The target is a protein containing a MuDR transposase N-terminal domain. Its binding site combines the face of several strands with the surrounding loops and the end of a helix.

Target sequence: MSSKLIFDFYYGEGNVRCGQNGVDLSEFKCMARGIARAAERSFEAVCNWLIRGFRIDPQTHGLTINAMVSREPIGYFWELMPIDCTDIWRRYVEMACERCWPLAILVHVYEKGNT

The starting design is a helical minibinder of 79 residues: HSKRQIMFYKLNYRTIGAYFEIGDYERAERMFLKFAEYMSEAPDLVVALGEEYEKLAKEKGVEVPKEVKEAIEEARRRQ

Computed backbone of the complex, before any changes:
Amino acid sequence: MSSKLIFDFYYGEGNVRCGQNGVDLSEFKCMARGIARAAERSFEAVCNWLIRGFRIDPQTHGLTINAMVSREPIGYFWELMPIDCTDIWRRYVEMACERCWPLAILVHVYEKGNT
Amino acid sequence: HSKRQIMFYKLNYRTIGAYFEIGDYERAERMFLKFAEYMSEAPDLVVALGEEYEKLAKEKGVEVPKEVKEAIEEARRRQ
């Protein structure tokens, strides 16, 4: 069995919409990519992997990531959970794999300010 | 169907297809079976994803697992 987990990355221009049906990311572009040994990676390693994959210039731009999670076991009341450290990243991957969720990540690239 | 159900369907559709492309049929099977369990109130979406599963399996020359066949047939009865 492959060590790769398939992630669905949402990116580009769009607005996050929230309502009684949860989060809607339909305005964003989406691509599927495999990350080998995802649960073993640090958050820094994941971000560096994304920086390379999205060809982000880290001197002028930063990124944030949010995972789509569900409070319900059935996995379709989606909310966004910020991921900003290795512990949260690994807990997310572990939980999503246990529940067989699609691994959906919103990648937000922003221009660093001059202040 | 609700926007939640459609979004969950689309996510599973994309991800199962990706697992077929890398040859991880065990994960594709587990993901479909959980989808069928979670979407028991939307059997037509289970059938739709199940038919895509059957198409992908045919394209890759692999057998559809018995449990997947059973889940598709159960969903067809409930339409």

All structures and binding effects here are computed rather than measured, and may be mistaken.

At the start, the binder's first helix lies across target strand residues I6, D8, Y10 and W78. Its second helix reaches the target's N-terminus and the region around R99 and C100. This design is our first running best.

## Mutant 1: R4→Y and F8→L

The interaction made by the R4→Y, F8→L mutant is predicted to lose much strength against the running best. Binder F8 originally sits against target Y76, W78 and P102, whereas leucine, in a shifted pose, meets only N21. Binder position 4 leaves target Y76 and F77 for the loop around G19 and D24. Lost aromatic packing is a plausible cause, but this pair cannot separate the two substitutions.

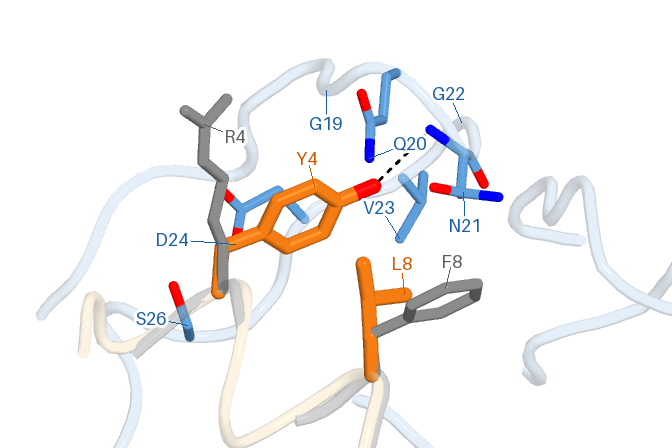
R4→Y and F8→L near target G19, N21, D24 and S26, with the old binder laid onto the new pose, old side chains gray, new ones orange and target residues blue. Dashes in these pictures mark polar contacts in a single prediction; the text follows the consensus of the predictions, so the two can differ.

## Mutant 2: M7→F

Here we assess M7→F, whose predicted binding is weaker than that of the running best. In the first helix, the ring keeps methionine's contacts with target L25 and M68 and adds Y10, D24 and S26. However, the pose shifts, and binder R4 loses target N21, Y76 and F77. The local gain seems to be outweighed by the cost one helical turn away.

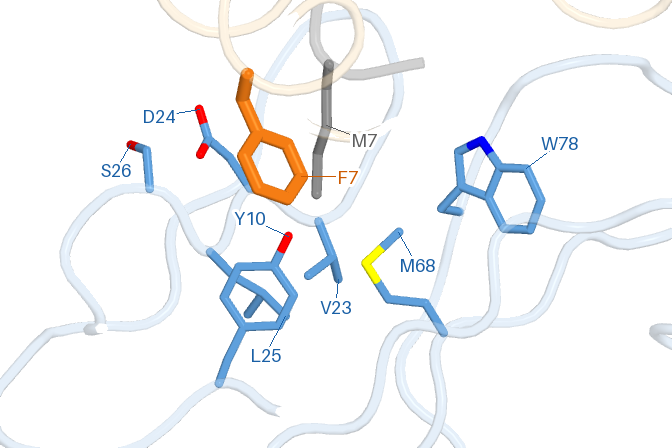
M7→F among target Y10, D24, L25, S26 and M68.

## Mutant 3: E52→R

The predicted consequence of E52→R is preserved binding. Position 52 lies in the binder's third helix, and neither side chain has a lasting contact with the target, which probably explains why reversing the charge matters so little. The substitution is not kept.

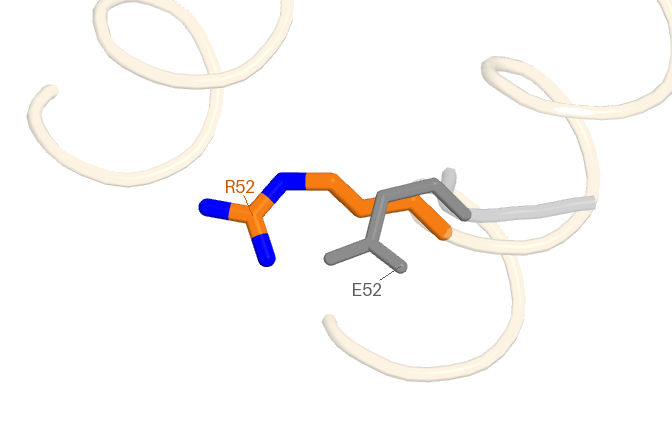
E52→R, with no target residue close enough to be drawn.

## Mutant 4: A18→R and R30→K

With A18→R and R30→K, the modelled interaction becomes far weaker than the running best's. Binder A18 rests against target I6, and binder R30 against target C100. The mutant cannot be placed reliably, so its contacts are unknown. A long, charged arginine may fit poorly beside isoleucine, though either substitution could be responsible.

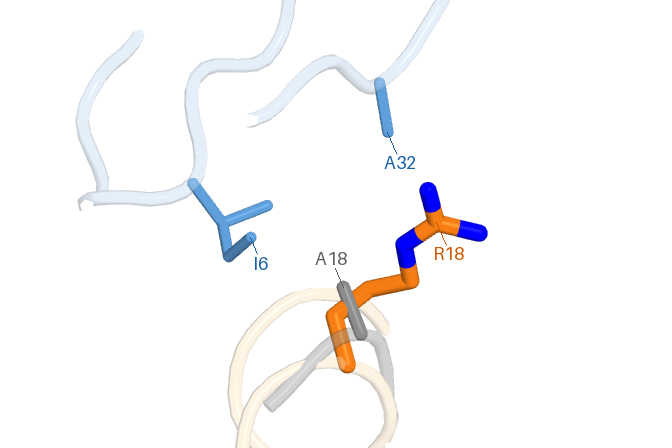
A18→R beside target I6 and A32.

## Mutant 5: K34→R

For K34→R, computed binding is much weaker than that of the running best. In the second helix, arginine retains lysine's contact with target C100, touches R99 and hydrogen-bonds to its backbone. These contacts do not explain the loss. Notice that conserving charge does not guarantee a harmless substitution.

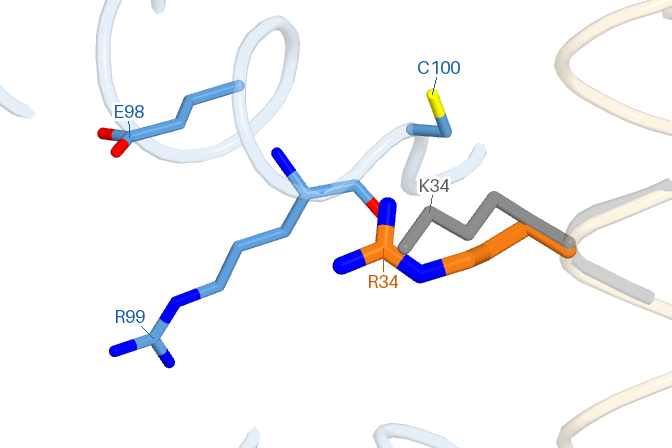
K34→R beside target E98, R99 and C100.

## Mutant 6: R4→E and N12→D

The expected consequence of R4→E with N12→D is greatly weakened binding. Binder R4 lies against target N21, Y76 and F77, while binder N12 only grazes target P102. No dependable pose emerges for the mutant. Added negative charge on the first helix may be unwelcome on a surface bearing target D8 and D24, but neither substitution is tested alone.

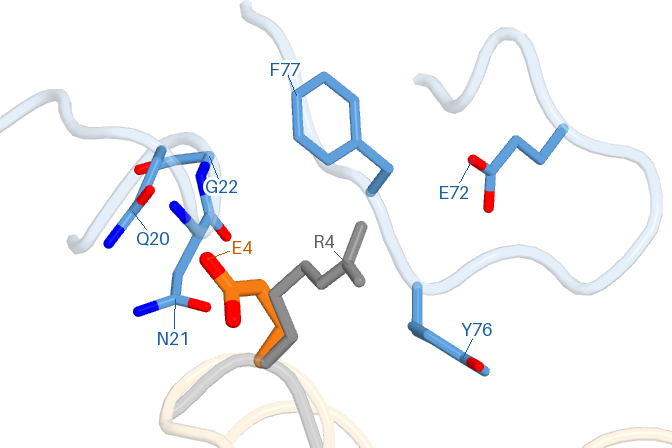
R4→E near target N21, E72, Y76 and F77, with the mutant laid onto the earlier design's pose.

## Mutant 7: R27→A

The R27→A mutant's predicted interaction loses a great deal of strength against the running best. From the second helix, R27 lies along target M1 and L5 and hydrogen-bonds to the backbone of S2 and K4. Alanine has neither the reach nor the side-chain donors for this, which may be why the mutant has no clear placement.

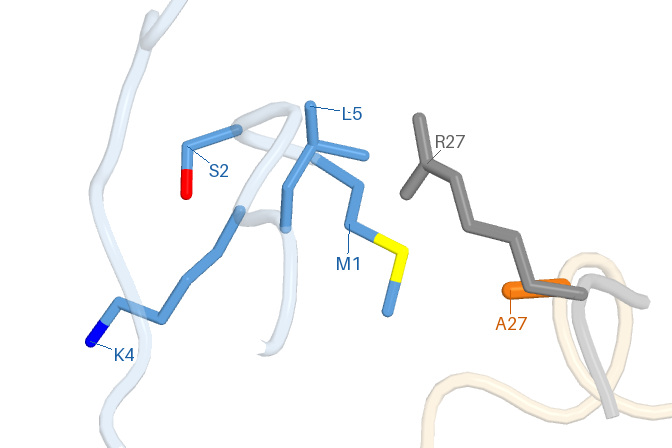
R27→A beside target M1, S2, K4 and L5.

## Mutant 8: Y38→R

Next we assess Y38→R, and its modelled binding is on par with that of the running best. Like tyrosine, this second-helix arginine touches target I74 and hydrogen-bonds to the backbone of R99. It also bonds to the backbone of target C100, with no evident net benefit. The starting design remains the running best.

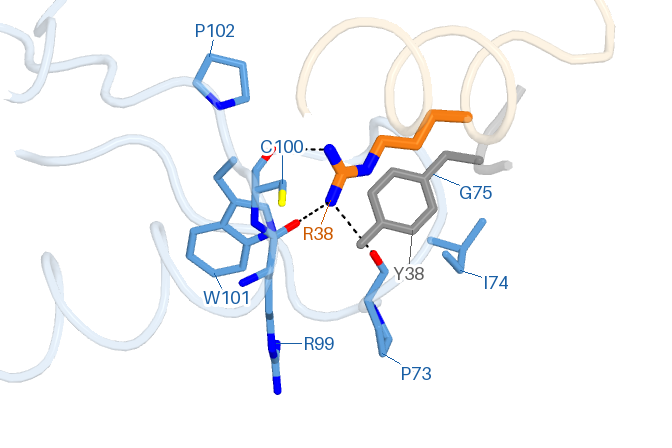
Y38→R near target I74, R99, C100 and W101.

## Mutant 9: R27→V

The computed consequence of R27→V is sharply weakened binding. Again the binder's position is uncertain. Valine offers more hydrophobic surface than alanine, but it cannot replace arginine's hydrogen bonds to target S2 and K4, and it is less suited to helices. Together, the two mutants suggest that position 27 needs length and hydrogen-bond donors.

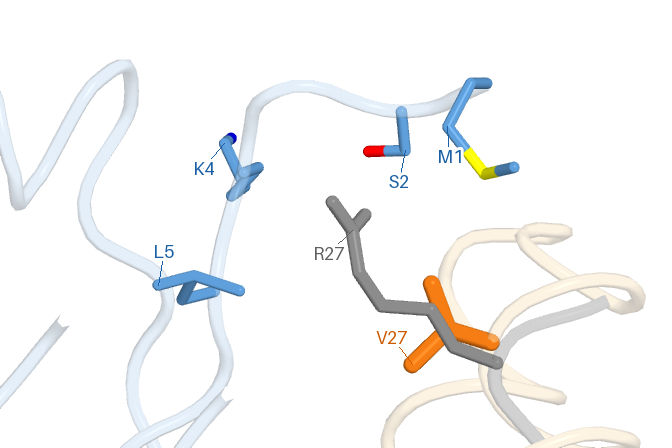
R27→V beside target M1, S2, K4 and L5.

## Mutant 10: K3→A and Y38→R

The interaction made by the K3→A, Y38→R mutant is predicted to gain strength over the running best. Binder R38 again bonds to the backbone of target R99 and C100. Position 3 merely brushes the target, at N21 before and D24 after. Elsewhere, binder M7 gains target D24, binder L11 gains target A104, and binder I22 loosens from target I6.

Since Y38→R alone is neutral, K3→A appears to contribute, by itself or in combination, although its own contacts do not show how. Both substitutions are carried forward.

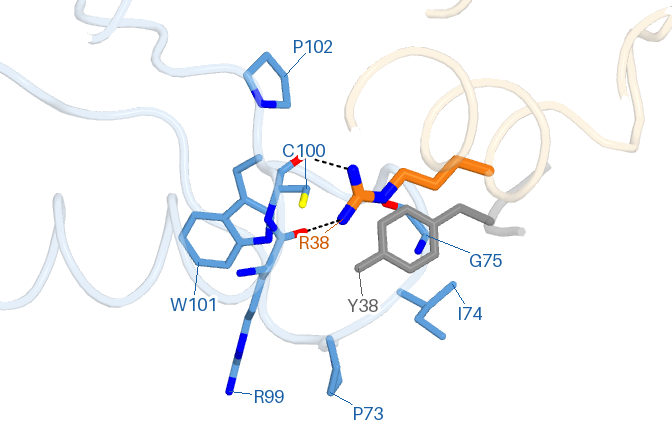
Y38→R near target I74, G75, R99 and C100.

## Mutant 11: I22→F

For I22→F, predicted binding falls far below that of the running best. Binder I22, at the end of the first helix, only skims target S2, K4 and I6. The mutant yields no trustworthy pose, so we can only infer that the larger, rigid ring is hard to accommodate there.

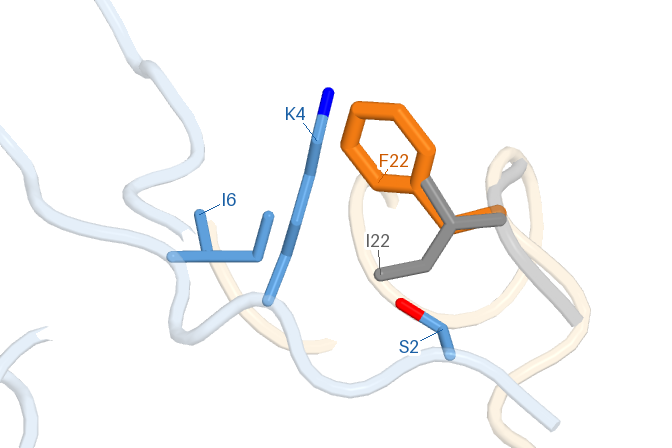
I22→F near target S2, K4 and I6.

## Mutant 12: F8→L

The modelled consequence of F8→L alone is severely weakened binding. The ring that meets target Y76, W78 and P102 is gone, and no reliable arrangement replaces the old one. Leucine is hydrophobic too, so this aromatic and proline-lined patch probably favors a broad, flat side chain. That reading also fits mutant 1.

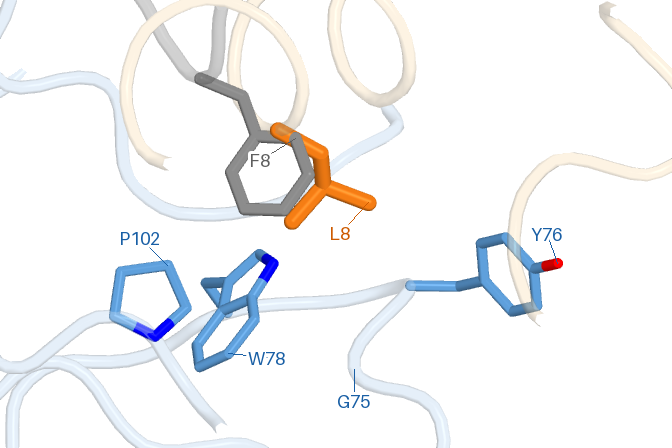
F8→L beside target Y76, W78 and P102.

## Mutant 13: R4→Q

With R4→Q, the computed interaction gains strength over the running best. By this stage binder R4 rests only against target N21. Glutamine touches target N21 and D24 and hydrogen-bonds to the backbone of N21, G22 and V23. Its amide can both donate and accept hydrogen bonds, which plausibly suits an exposed loop backbone.

Nearby, binder F8 trades target Y76 and P102 for M68, and binder R14 forms a salt bridge with target D8. This mutant becomes the running best.

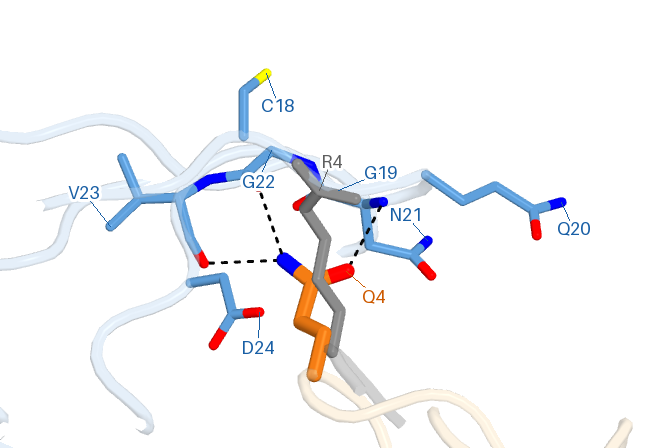
R4→Q beside target N21, G22, V23 and D24.

## Mutant 14: A18→L and R38→Y

We now assess A18→L with R38→Y, whose expected binding is far weaker than that of the running best. Leucine contacts target I6, as alanine does. Tyrosine gives up arginine's bonds to the backbone of target I74, R99 and C100, bonding instead to W101 and the backbone of P73. Crowding at binder position 18 or the exchange of hydrogen bonds could be responsible, and the pair does not tell us which.

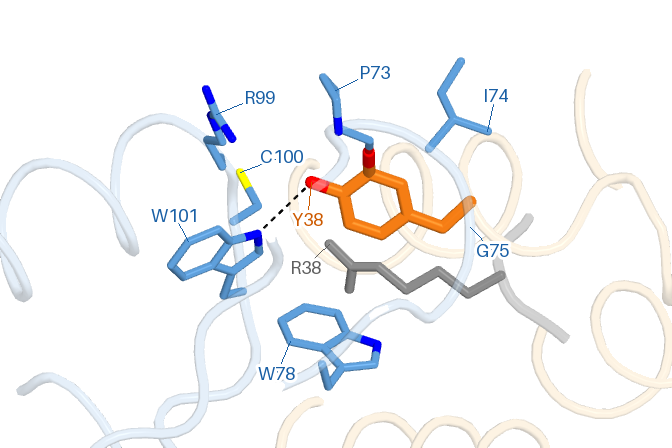
R38→Y near target P73, I74, R99, C100 and W101.

## Mutant 15: R14→L

The predicted consequence of R14→L is much weaker binding. In the first helix, R14 makes the salt bridge with target D8 and touches C30. The mutant's pose is unresolved. Leucine cannot pair with a carboxylate, so losing that charge partnership is the likely cause.

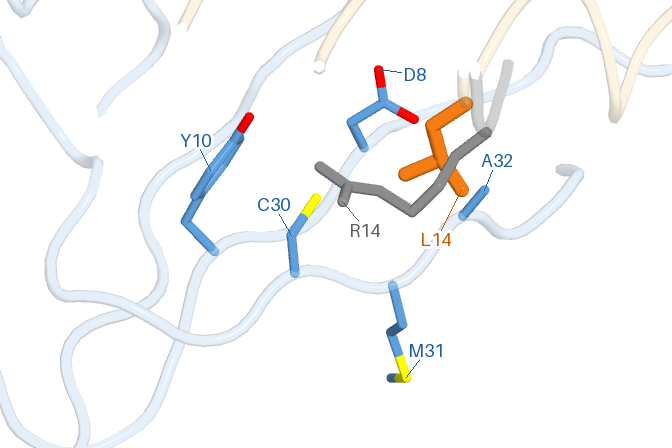
R14→L near target D8, Y10 and C30.

## Mutant 16: M7→F

The interaction made by M7→F on the present design is predicted to gain strength over the running best. Phenylalanine meets the same target residues as methionine, Y10, D24, L25 and S26, perhaps filling the space more fully. Binder Q4 stays on the target loop, moving its hydrogen bonding to the backbone of R17. The substitution is kept.

Compare mutant 2, where the same ring costs binder R4 its contacts. Glutamine may adapt more readily, although the two backgrounds also differ at positions 3 and 38.

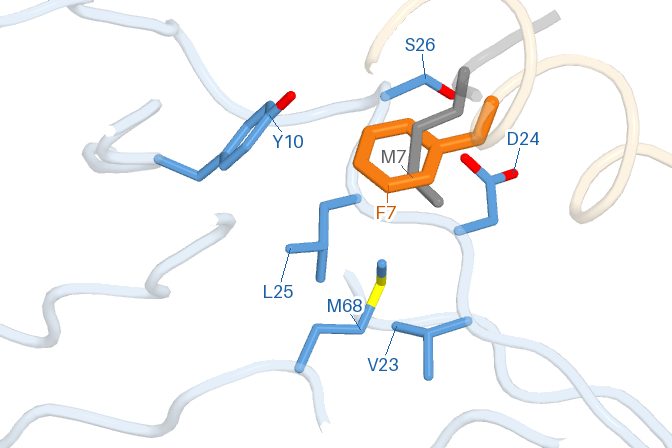
M7→F among target Y10, D24, L25 and S26.

## Mutant 17: Y19→I

For Y19→I, modelled binding is far weaker than that of the running best. In the first helix, Y19 lies against target L5 and I6 and hydrogen-bonds to the I6 backbone. With isoleucine the binder adopts a different pose, in which position 19 meets target C100. Tyrosine's ring and hydroxyl apparently help hold the binder against this strand.

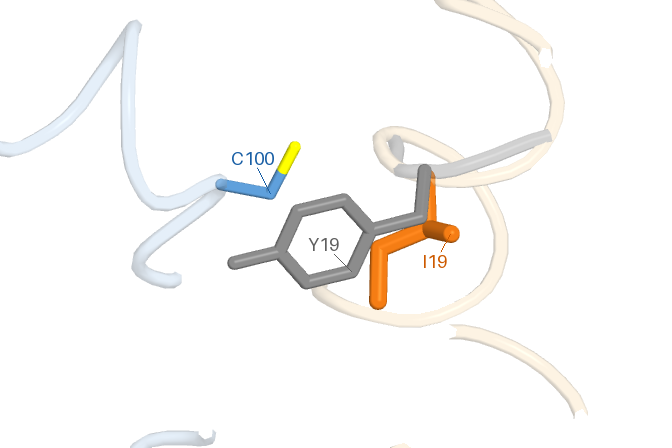
Y19→I and target C100, with the old binder laid onto the new pose.

## Mutant 18: R38→Y

The computed consequence of R38→Y alone is weakened binding. Tyrosine keeps contact with target W78 but loses arginine's packing against I74 and G75 and its backbone bonds to I74, R99 and C100. The two residues perform alike in mutant 8, so arginine's advantage seems to depend on the rest of the design. R38 stays.

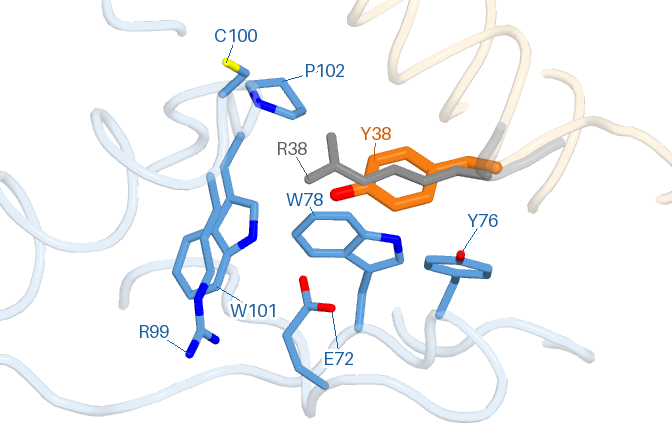
R38→Y near target W78, R99, C100 and W101.

## The resulting design

The overall best is mutant 16, which carries K3→A, R4→Q, M7→F and Y38→R. It is predicted to bind far better than the start, with a confidently modelled interface.

Its sequence is: HSAQQIFFYKLNYRTIGAYFEIGDYERAERMFLKFAERMSEAPDLVVALGEEYEKLAKEKGVEVPKEVKEAIEEARRRQ

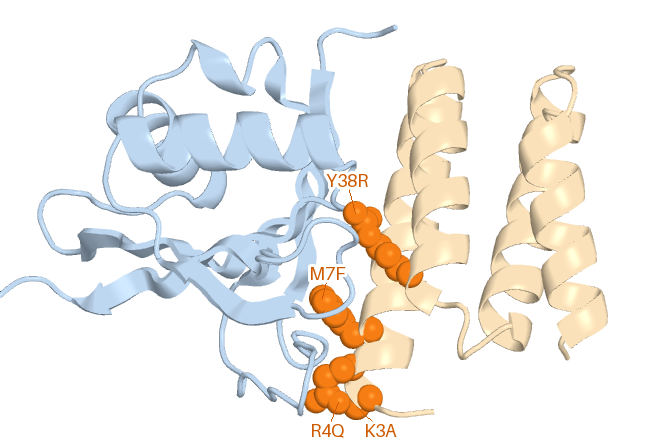
The whole final complex, with the target pale blue, the binder pale orange and side chains that differ from the start as orange spheres.

What does this target want? Along the binder's first helix, the predictions favor an aromatic F8 against target M68, W78 and P102, a positive R14 opposite target D8, and Y19 bonded to the backbone of target I6. They also favor a neutral, hydrogen-bonding Q4 at the target loop from R17 to D24. Binder F7, against target Y10 and L25, is favored in the company of A3, Q4 and R38, but not in the starting design.

On the second helix, the predictions favor long hydrogen-bond donors that reach the target's backbone: R27 at its N-terminus and, in the final context, R38 between target I74 and C100.

They disfavor aliphatic replacements at binder positions 8, 14, 19 and 27, phenylalanine at 22 and arginine at 34. Acidic residues at 4 and 12 and larger ones at 18 also deserve caution, though that evidence comes only from paired substitutions.